# Fitting a minibinder to the loops of a peroxiredoxin

The target, a peroxiredoxin family protein from Methanomassiliicoccales, presents a chemically mixed site. Greasy side chains sit among lysines, an arginine, hydroxyls and exposed loop backbone. How can a small helical binder cover the greasy parts while still offering partners to the polar ones?

Target sequence: MLSVGEKAIDFTLDSTEGKFTLSEHAIDSPILLYFFPVINGRTCTDYISSMIERNEEFKELGVDIININNHRAWIEHTGSPFVDLSDSELTICKAYDAIVKKAKSESLIGKTNRALFLIDKDMTIRYAWCADIPSDTVPIGTLISEIKDALDI

Starting binder, 64 residues: SNYTPDEQEVVIHMLFLLDDAEGKGDKNVTAEELMSRSQFLKEYPGLTEEEFRKLAEDAIKELN

Here is the predicted structure of the unmutated complex.
């Protein structure tokens, strides 16, 4: 997994807003990049809903939430207020090592995992977390506290 | 496996749904729930209802 203090790997992906290039968006505000394994999953749906409910707190921190999943069709069907990215070739999740390494089904190993990266405006990673199993999460309150610490707020 | 790339994408999504539900303590997810939560993937590859159900049943069988 890419570590705190390393530079985030730049990329361009299709998004709900057209082409999204990480370095072009990071200039304006720190980015919370959220990799997640499944659309409409119980944990995934709950977590994105929690980010929506608490979005004003993220805005007060000056942080943009950017979600990324592997399905090529999902950006046409998302209902979230966030910029959502499609990593259909699994290129970006592999580059970030945000991949499943342990699961009951071997078919899930190497697929997009649940992971969080806080990317500062200079492209430096300030926070990084990856699930041990895909259903693991960071509680939203804990995440907000960790972002505040990472940005020294 | 014998799946097309589009069918494989559906099966992987359904396996993640099963794994996610198990993490919340539910091991009894039905094919109907998998199909309902995966509906956005059915129309894209043009699957029939029977093909879509078969993929859900295959995913359940793989984890059982």
């Amino acid at each position: 997994m890419l570590s705190v203090g390393e530079k985030a790997i730049d990329f361009t992906l299709d998004s709900t807003e057209g082409k999204f290039t990480l370095s072009e968006h990071a200039i304006d505000s720190p980015i919370l990049l959220y990799f997640f394994p499944v659309i409409n999953g119980r944990t995934c749906t709950d977590y994105i809903s929690s980010m929506i409910e608490r979005n004003e707190e993220f805005k007060e921190l000056g942080v943009d939430i950017i979600n990324i999943n592997n399905h090529r069709a999902w950006i046409e069907h998302t209902g979230s207020p966030f910029v959502d990215l499609s990593d259909s070739e699994l290129t970006i999740c592999k580059a970030y090592d945000a991949i499943v390494k342990k699961a009951k089904s071997e078919s899930l190993i190497g697929k997009t995992n649940r992971a969080l990266f806080l990317i500062d405006k200079d492209m430096t990673i300030r926070y990084a977390w990856c699930a041990d199993i895909p259903s693991d999460t960071v509680p939203i309150g804990t995440l907000i506290s960790e972002i505040k610490d990472a940005l020294d707020i | 496996s014998n799946y097309t790339p589009d069918e494989q994408e559906v099966v992987i999504h359904m396996l993640f749904l099963l794994d996610d539900a198990e993490g919340k303590g539910d091991k009894n997810v039905t094919a109907e729930e998998l199909m309902s939560r995966s509906q956005f993937l059915k129309e894209y590859p043009g699957l029939t209802e029977e093909e879509f159900r078969k993929l859900a049943e295959d995913a359940i069988k793989e984890l059982n």

Every structure here, and every gain, loss or tie, is a computational estimate rather than a measurement. Each design edits the best binder so far, the template, and is compared with it.

## Helix 1 and helix 2

The binder's Asp19, on helix 1, rests against target Leu108, while its Glu33, on helix 2, forms a salt bridge with target Arg42. What happens to binding with Asp19Asn and Glu33Leu?

Prediction: It likely drops sharply. No reliable pose emerges. Both edits remove a negative charge facing a site with several positive ones, but this design cannot separate their effects.

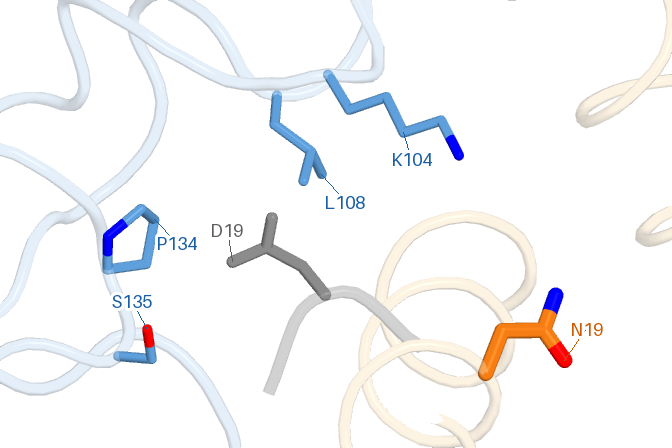
Asp19Asn on the template's pose near target Lys104 and Leu108, with the old side chain gray, the new orange and target residues blue. Only one of the repeated predictions is pictured each time, with dashes for its possible hydrogen bonds; a bond that most other predictions lack is treated as absent in the text.

## Helix 3 and the target's Lys104 loop

The binder's Leu63 hydrogen-bonds through its backbone to target Lys104. Would Leu63Val hurt binding?

Prediction: No, likely no real effect. Valine keeps that bond, which needs no particular side chain. The template stands.

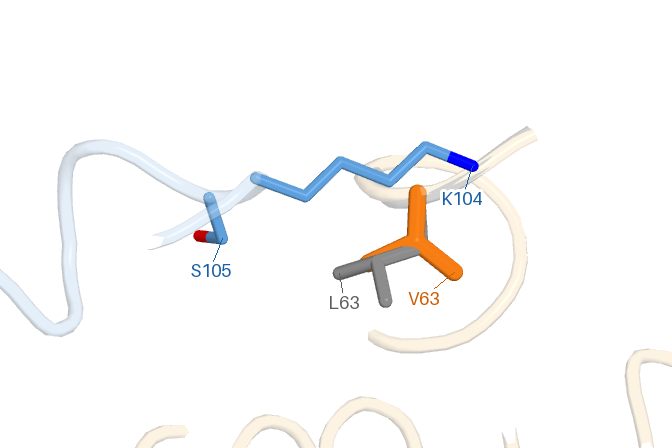
Leu63Val beside target Lys104 and Ser105.

Next door, Glu62 hydrogen-bonds to target Ser105 and Ser107. Is Glu62Gln affinity-enhancing, affinity-reducing or neutral?

Prediction: Strongly affinity-reducing. The binder adopts a different pose, with Gln62 against target Thr43. A charged carboxylate probably holds the serines better than a neutral amide can.

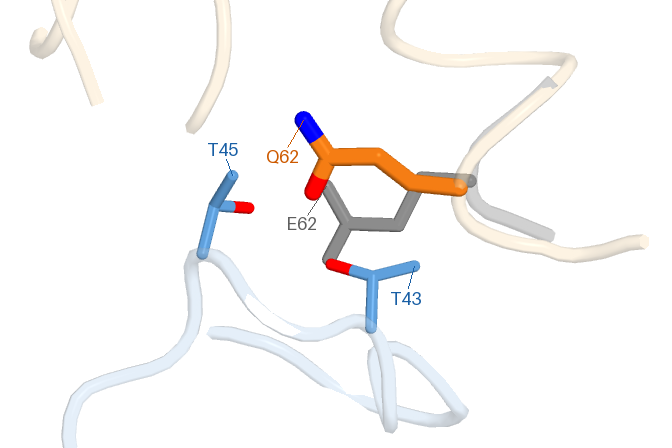
Glu62Gln near target Thr43 and Thr45, with the old binder overlaid on the new pose.

Leu63 still offers only its backbone bond to target Lys104. How does Leu63Phe alter the interaction?

Prediction: The interaction is enhanced. Phe63 lies against Lys104, although the backbone bond and Glu62's bond to target Ser105 are lost. A broad ring plausibly suits the lysine's hydrocarbon stem. This design becomes the template.

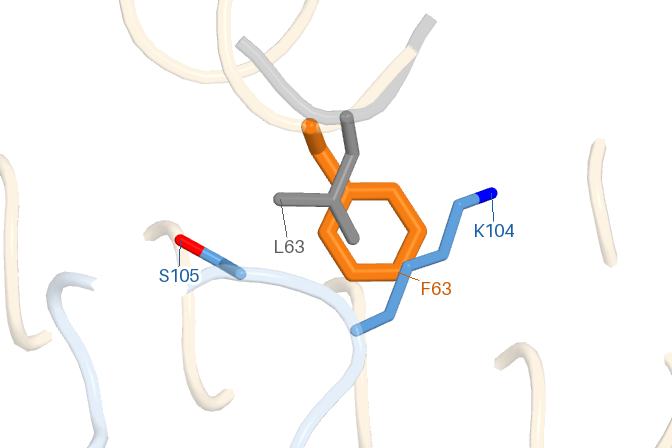
Leu63Phe beside target Lys104 and Ser105.

## The central face of helix 1

The binder's Ile12 sits against target Ser107 and Lys111. Is Ile12Tyr likely to make the binder stickier?

Prediction: No, likely less sticky. Tyrosine touches the same residues, while the binder's Tyr44 stops packing against target Arg72. The ring may be an awkward fit, though the contacts leave the cause unclear.

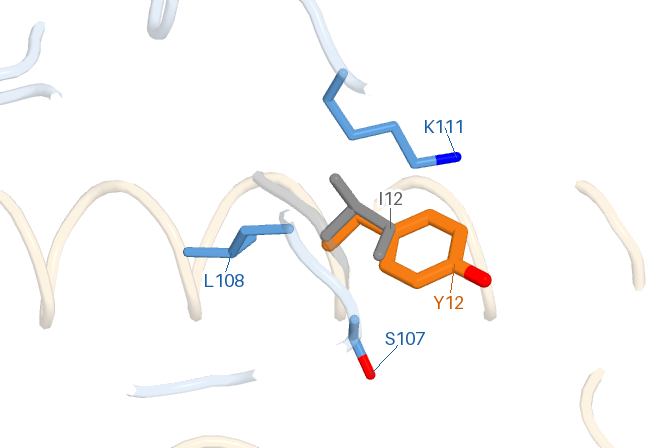
Ile12Tyr among target Ser107, Leu108 and Lys111.

Phe16 nestles among target Pro37, Val38, Val100, Leu108, Lys111 and Pro134, and Asp26, in a binder loop, pairs with target Arg42. Do Phe16Tyr and Asp26Gln make a better, worse or equivalent binder?

Prediction: A much worse binder. The pose shifts. Tyr16 hydrogen-bonds to the backbone of target Thr112 but leaves Val100, Lys111 and Pro134, and Gln26 finds no lasting partner. A hydroxyl may sit poorly in this greasy pocket, but the lost salt bridge could also contribute.

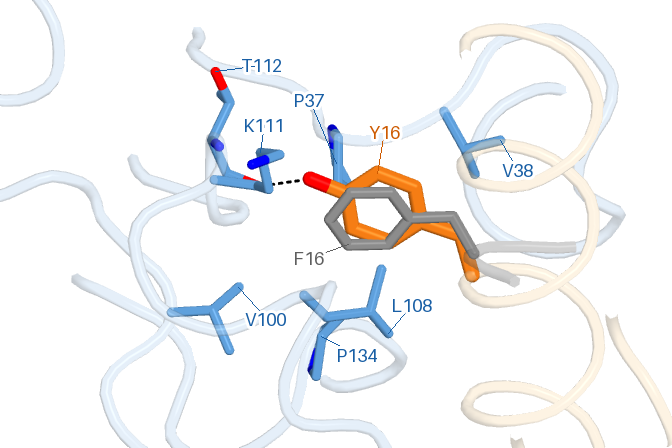
Phe16Tyr among target Pro37, Val38, Leu108 and Thr112.

Beside Phe16 in its pocket, the binder's Leu17 touches target Val38. What happens to binding with Phe16Leu and Leu17Ile?

Prediction: It likely goes down. Ile17 still meets Val38, but Leu16 reaches only target Pro37, Val38 and Leu108. An underfilled pocket is a plausible cause, though the edits arrive together.

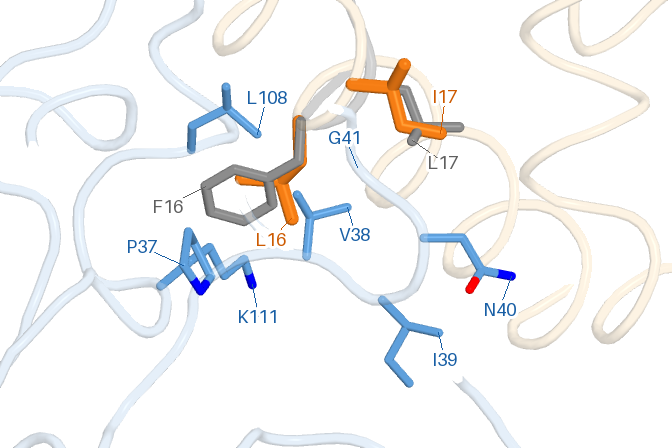
Phe16Leu and Leu17Ile near target Pro37, Val38 and Leu108.

Ile12 contacts target Ser107 and Lys111, and Phe63 covers target Lys104. Would Ile12Glu with Phe63Ile hurt binding?

Prediction: Yes, it is expected to hurt badly. Glu12 gains a salt bridge to Lys111 but loses Ser107, while Ile63 touches Lys104 and restores the backbone bond. The cost may come from partly burying a charge, losing the ring, or both.

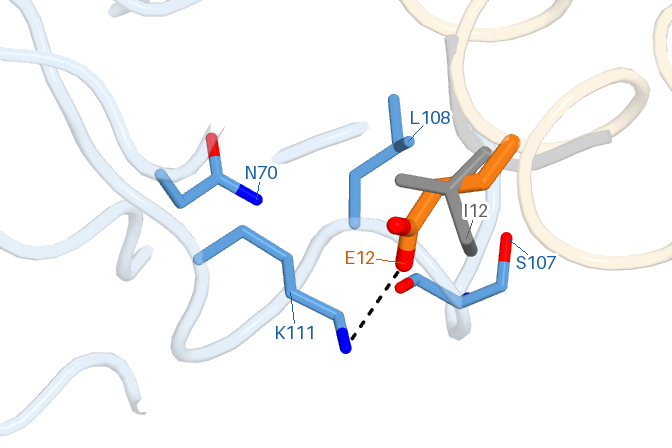
Ile12Glu near target Ser107, Leu108 and Lys111.

## Helix 1 over the target's Leu108

The binder's Leu15 and Asp19 both lean on target Leu108. Is Leu15Glu with Asp19Arg affinity-enhancing, affinity-reducing or neutral?

Prediction: Strongly affinity-reducing. The binder has no dependable pose. One edit puts a charge against a greasy leucine and the other reverses a charge near target Lys104, so either could be responsible.

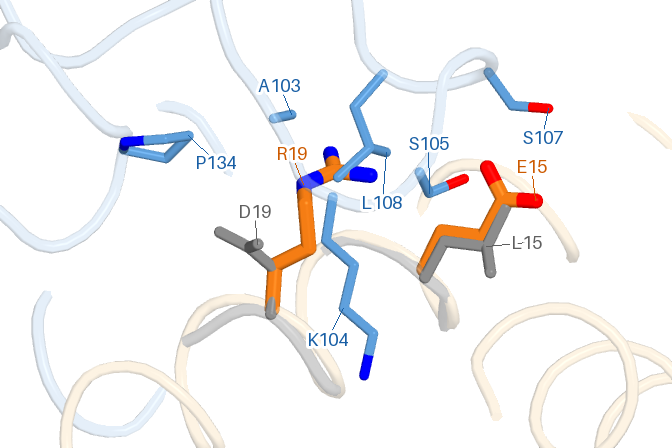
Leu15Glu and Asp19Arg on the template's pose near target Lys104 and Leu108.

Asp19's only direct partner is target Leu108. How does Asp19Asn alone alter the interaction?

Prediction: The interaction is greatly diminished. The pose shifts, leaving Asn19 grazing target Asn70 and His71, and Phe16 loses target Pro134. This edit could therefore explain the earlier drop without Glu33Leu. Asparagine is nearly the same shape as aspartate, so the charge probably matters, although the original contact does not show why.

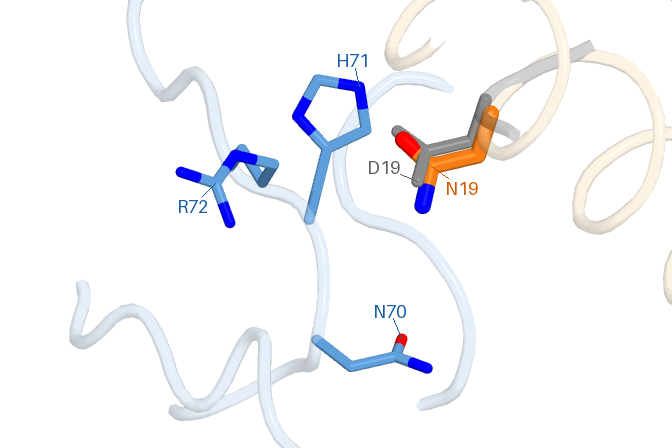
Asp19Asn near target Asn70, His71 and Arg72, with the old binder overlaid on the new pose.

## Along helix 1 and its edges

At the end of helix 1, Gly23 just brushes target Ser135, and Lys24 rests on target Thr43. Are Gly23His and Lys24Asn likely to make the binder stickier?

Prediction: Yes, likely stickier. His23 packs against target Ile133 and Ser135, Asn24 hydrogen-bonds to Thr43, and the binder's Asp20 gains a bond to Ser135. Filling the space beside glycine and giving threonine a polar partner could each help. Both edits enter the template.

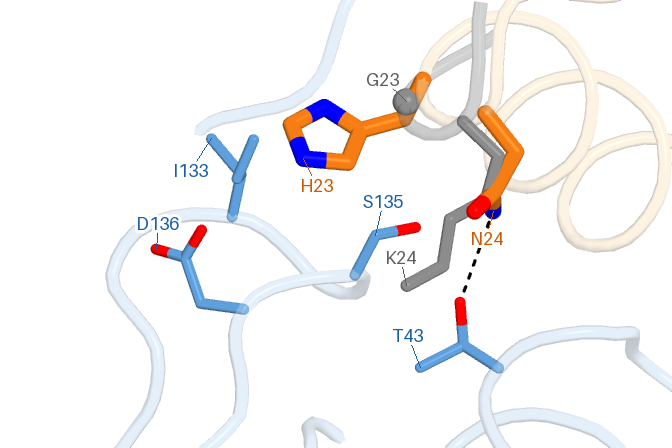
Gly23His and Lys24Asn near target Thr43, Ile133 and Ser135.

His23 now meets target Ile133 and Ser135, while Ile12 still meets target Ser107 and Lys111. Do Ile12His and His23Met give a better, worse or equivalent binder?

Prediction: A much worse binder. No convincing pose is found. A polar ring at position 12 may fit badly, echoing tyrosine, but Met23 could share the blame.

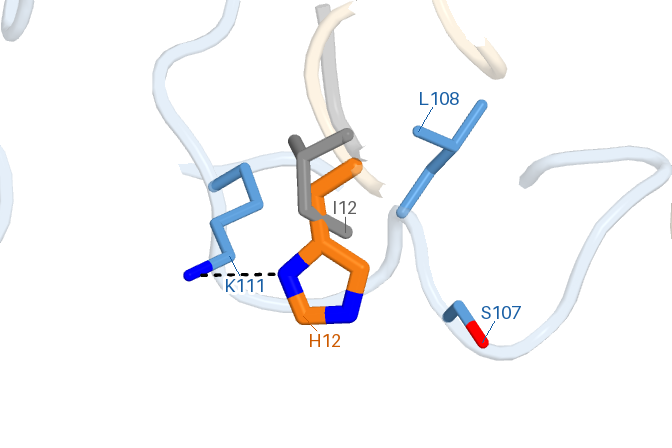
Ile12His near target Ser107, Leu108 and Lys111.

The binder's Leu17 lies against target Val38. What happens to binding with Leu17Ile alone?

Prediction: It likely stays put. Ile17 only skims Val38, and Asp26 lets go of target Arg42, at no evident cost. That points to Phe16Leu as the liability in the earlier pair, although the template has since changed. Leu17 stays.

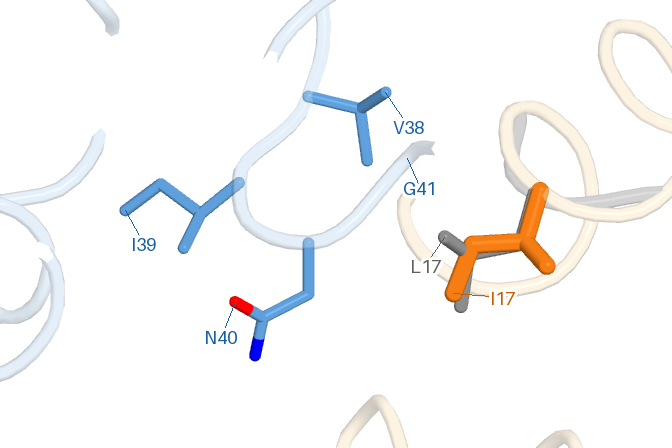
Leu17Ile beside target Val38, Ile39 and Asn40.

The binder's Glu22 forms a salt bridge with target Lys104. Would Glu22Tyr hurt binding?

Prediction: No, likely no real effect. Tyr22 packs against the lysine, perhaps making up for the lost charge pair, while Asp20 and His23 lose touch with target Ser135. The template keeps Glu22.

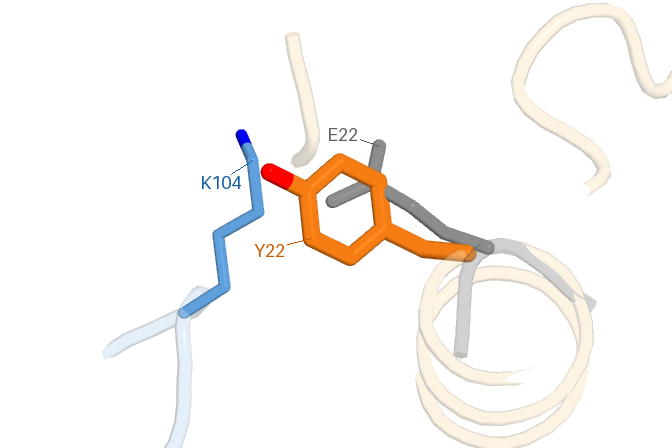
Glu22Tyr beside target Lys104.

## Around the target's Arg42 and Lys111

Thr4, in the binder's opening loop, has no consistent target contact. Arg37, on helix 2, hydrogen-bonds with target Asn40 but sits near the like-charged target Arg42. Is Thr4Ser with Arg37Gly affinity-enhancing, affinity-reducing or neutral?

Prediction: Neutral. Ser4 stays clear of the target, and Gly37 keeps the backbone bond to Asn40. Relief from repulsion may offset the lost side-chain bond. Neither edit is kept.

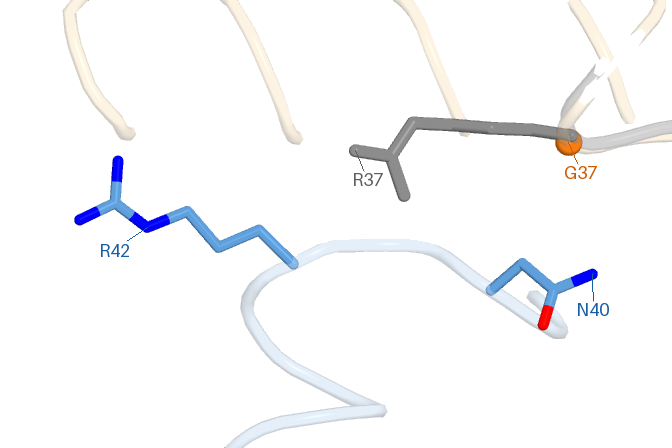
Arg37Gly beside target Asn40 and Arg42.

Asp20 hydrogen-bonds to the backbone of target Arg42 and Thr43, and also to Thr43's side chain and Ser135. Glu62 engages target Ser105 and Ser107. How do Asp20Ser and Glu62Trp alter the interaction?

Prediction: The interaction is greatly diminished. The model settles on no trustworthy pose. Both edits remove carboxylates that probably anchor the binder, and since Glu62Gln alone is so costly, Asp20's share is unknown.

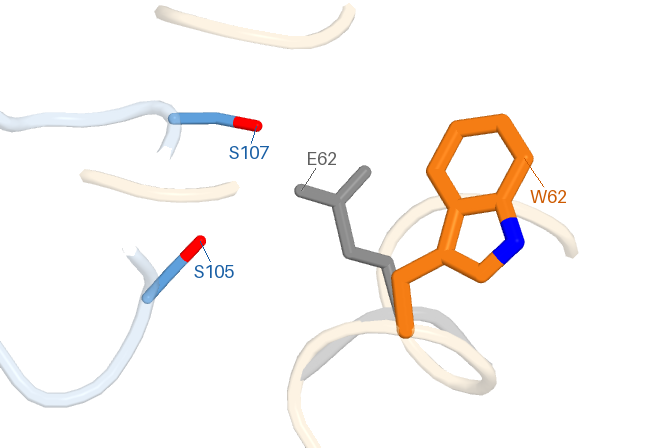
Glu62Trp on the template's pose near target Ser105 and Ser107.

Gln8, early in helix 1, has no regular partner on the target. Is Gln8Glu likely to make the binder stickier?

Prediction: No, likely unchanged. Glu8 barely reaches target Lys111, probably too loosely to help. Asp26 and Glu33 lose their salt bridges to target Arg42, while Asn24 moves against it. The template stands.

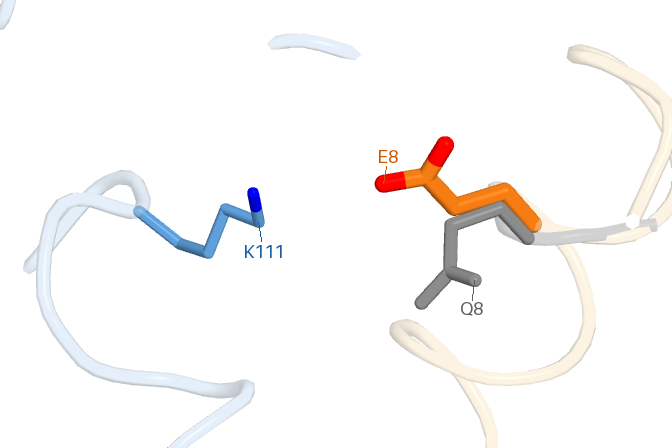
Gln8Glu near target Lys111.

## What this target wants

The best design carries Leu63Phe, Gly23His and Lys24Asn, and is predicted to bind far better than the starting binder, with a confidently modelled interface.

Final sequence: SNYTPDEQEVVIHMLFLLDDAEHNGDKNVTAEELMSRSQFLKEYPGLTEEEFRKLAEDAIKEFN

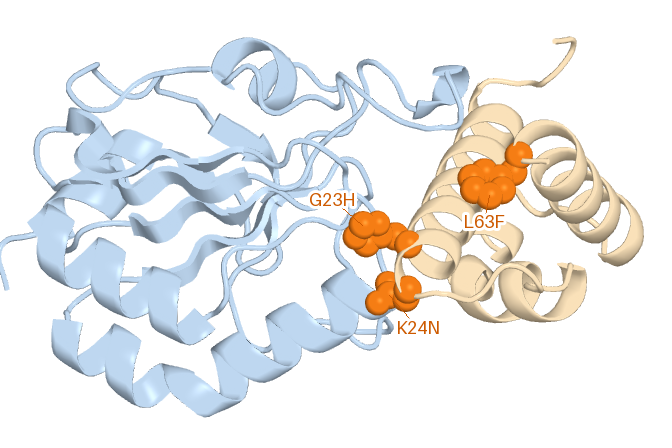
The final complex, with the target pale blue, the binder pale orange and side chains that differ from the start as orange spheres.

The predictions favor a greasy center on the binder's helix 1: Phe16 filling the pocket around target Pro37, Val38 and Leu108, flanked by Ile12 and Leu15. Around it they favor carboxylates at positions 19 and 62, where even the matching amides are very costly. Asp20 looks like another anchor, though it is never edited alone.

At the edges, they favor an aromatic ring at position 63 against target Lys104, and His23 together with Asn24 against target Ile133, Ser135 and Thr43. Binder positions 4, 8, 17, 22 and 37 tolerate the edits tried, and the salt bridges to target Arg42 can lapse with little predicted effect.

They argue against neutralizing Asp19 or Glu62 and against tyrosine at position 12. Less certainly, since these edits come in pairs, they discourage shrinking Phe16, adding a hydroxyl to it, or placing polar or charged side chains at positions 12 and 15.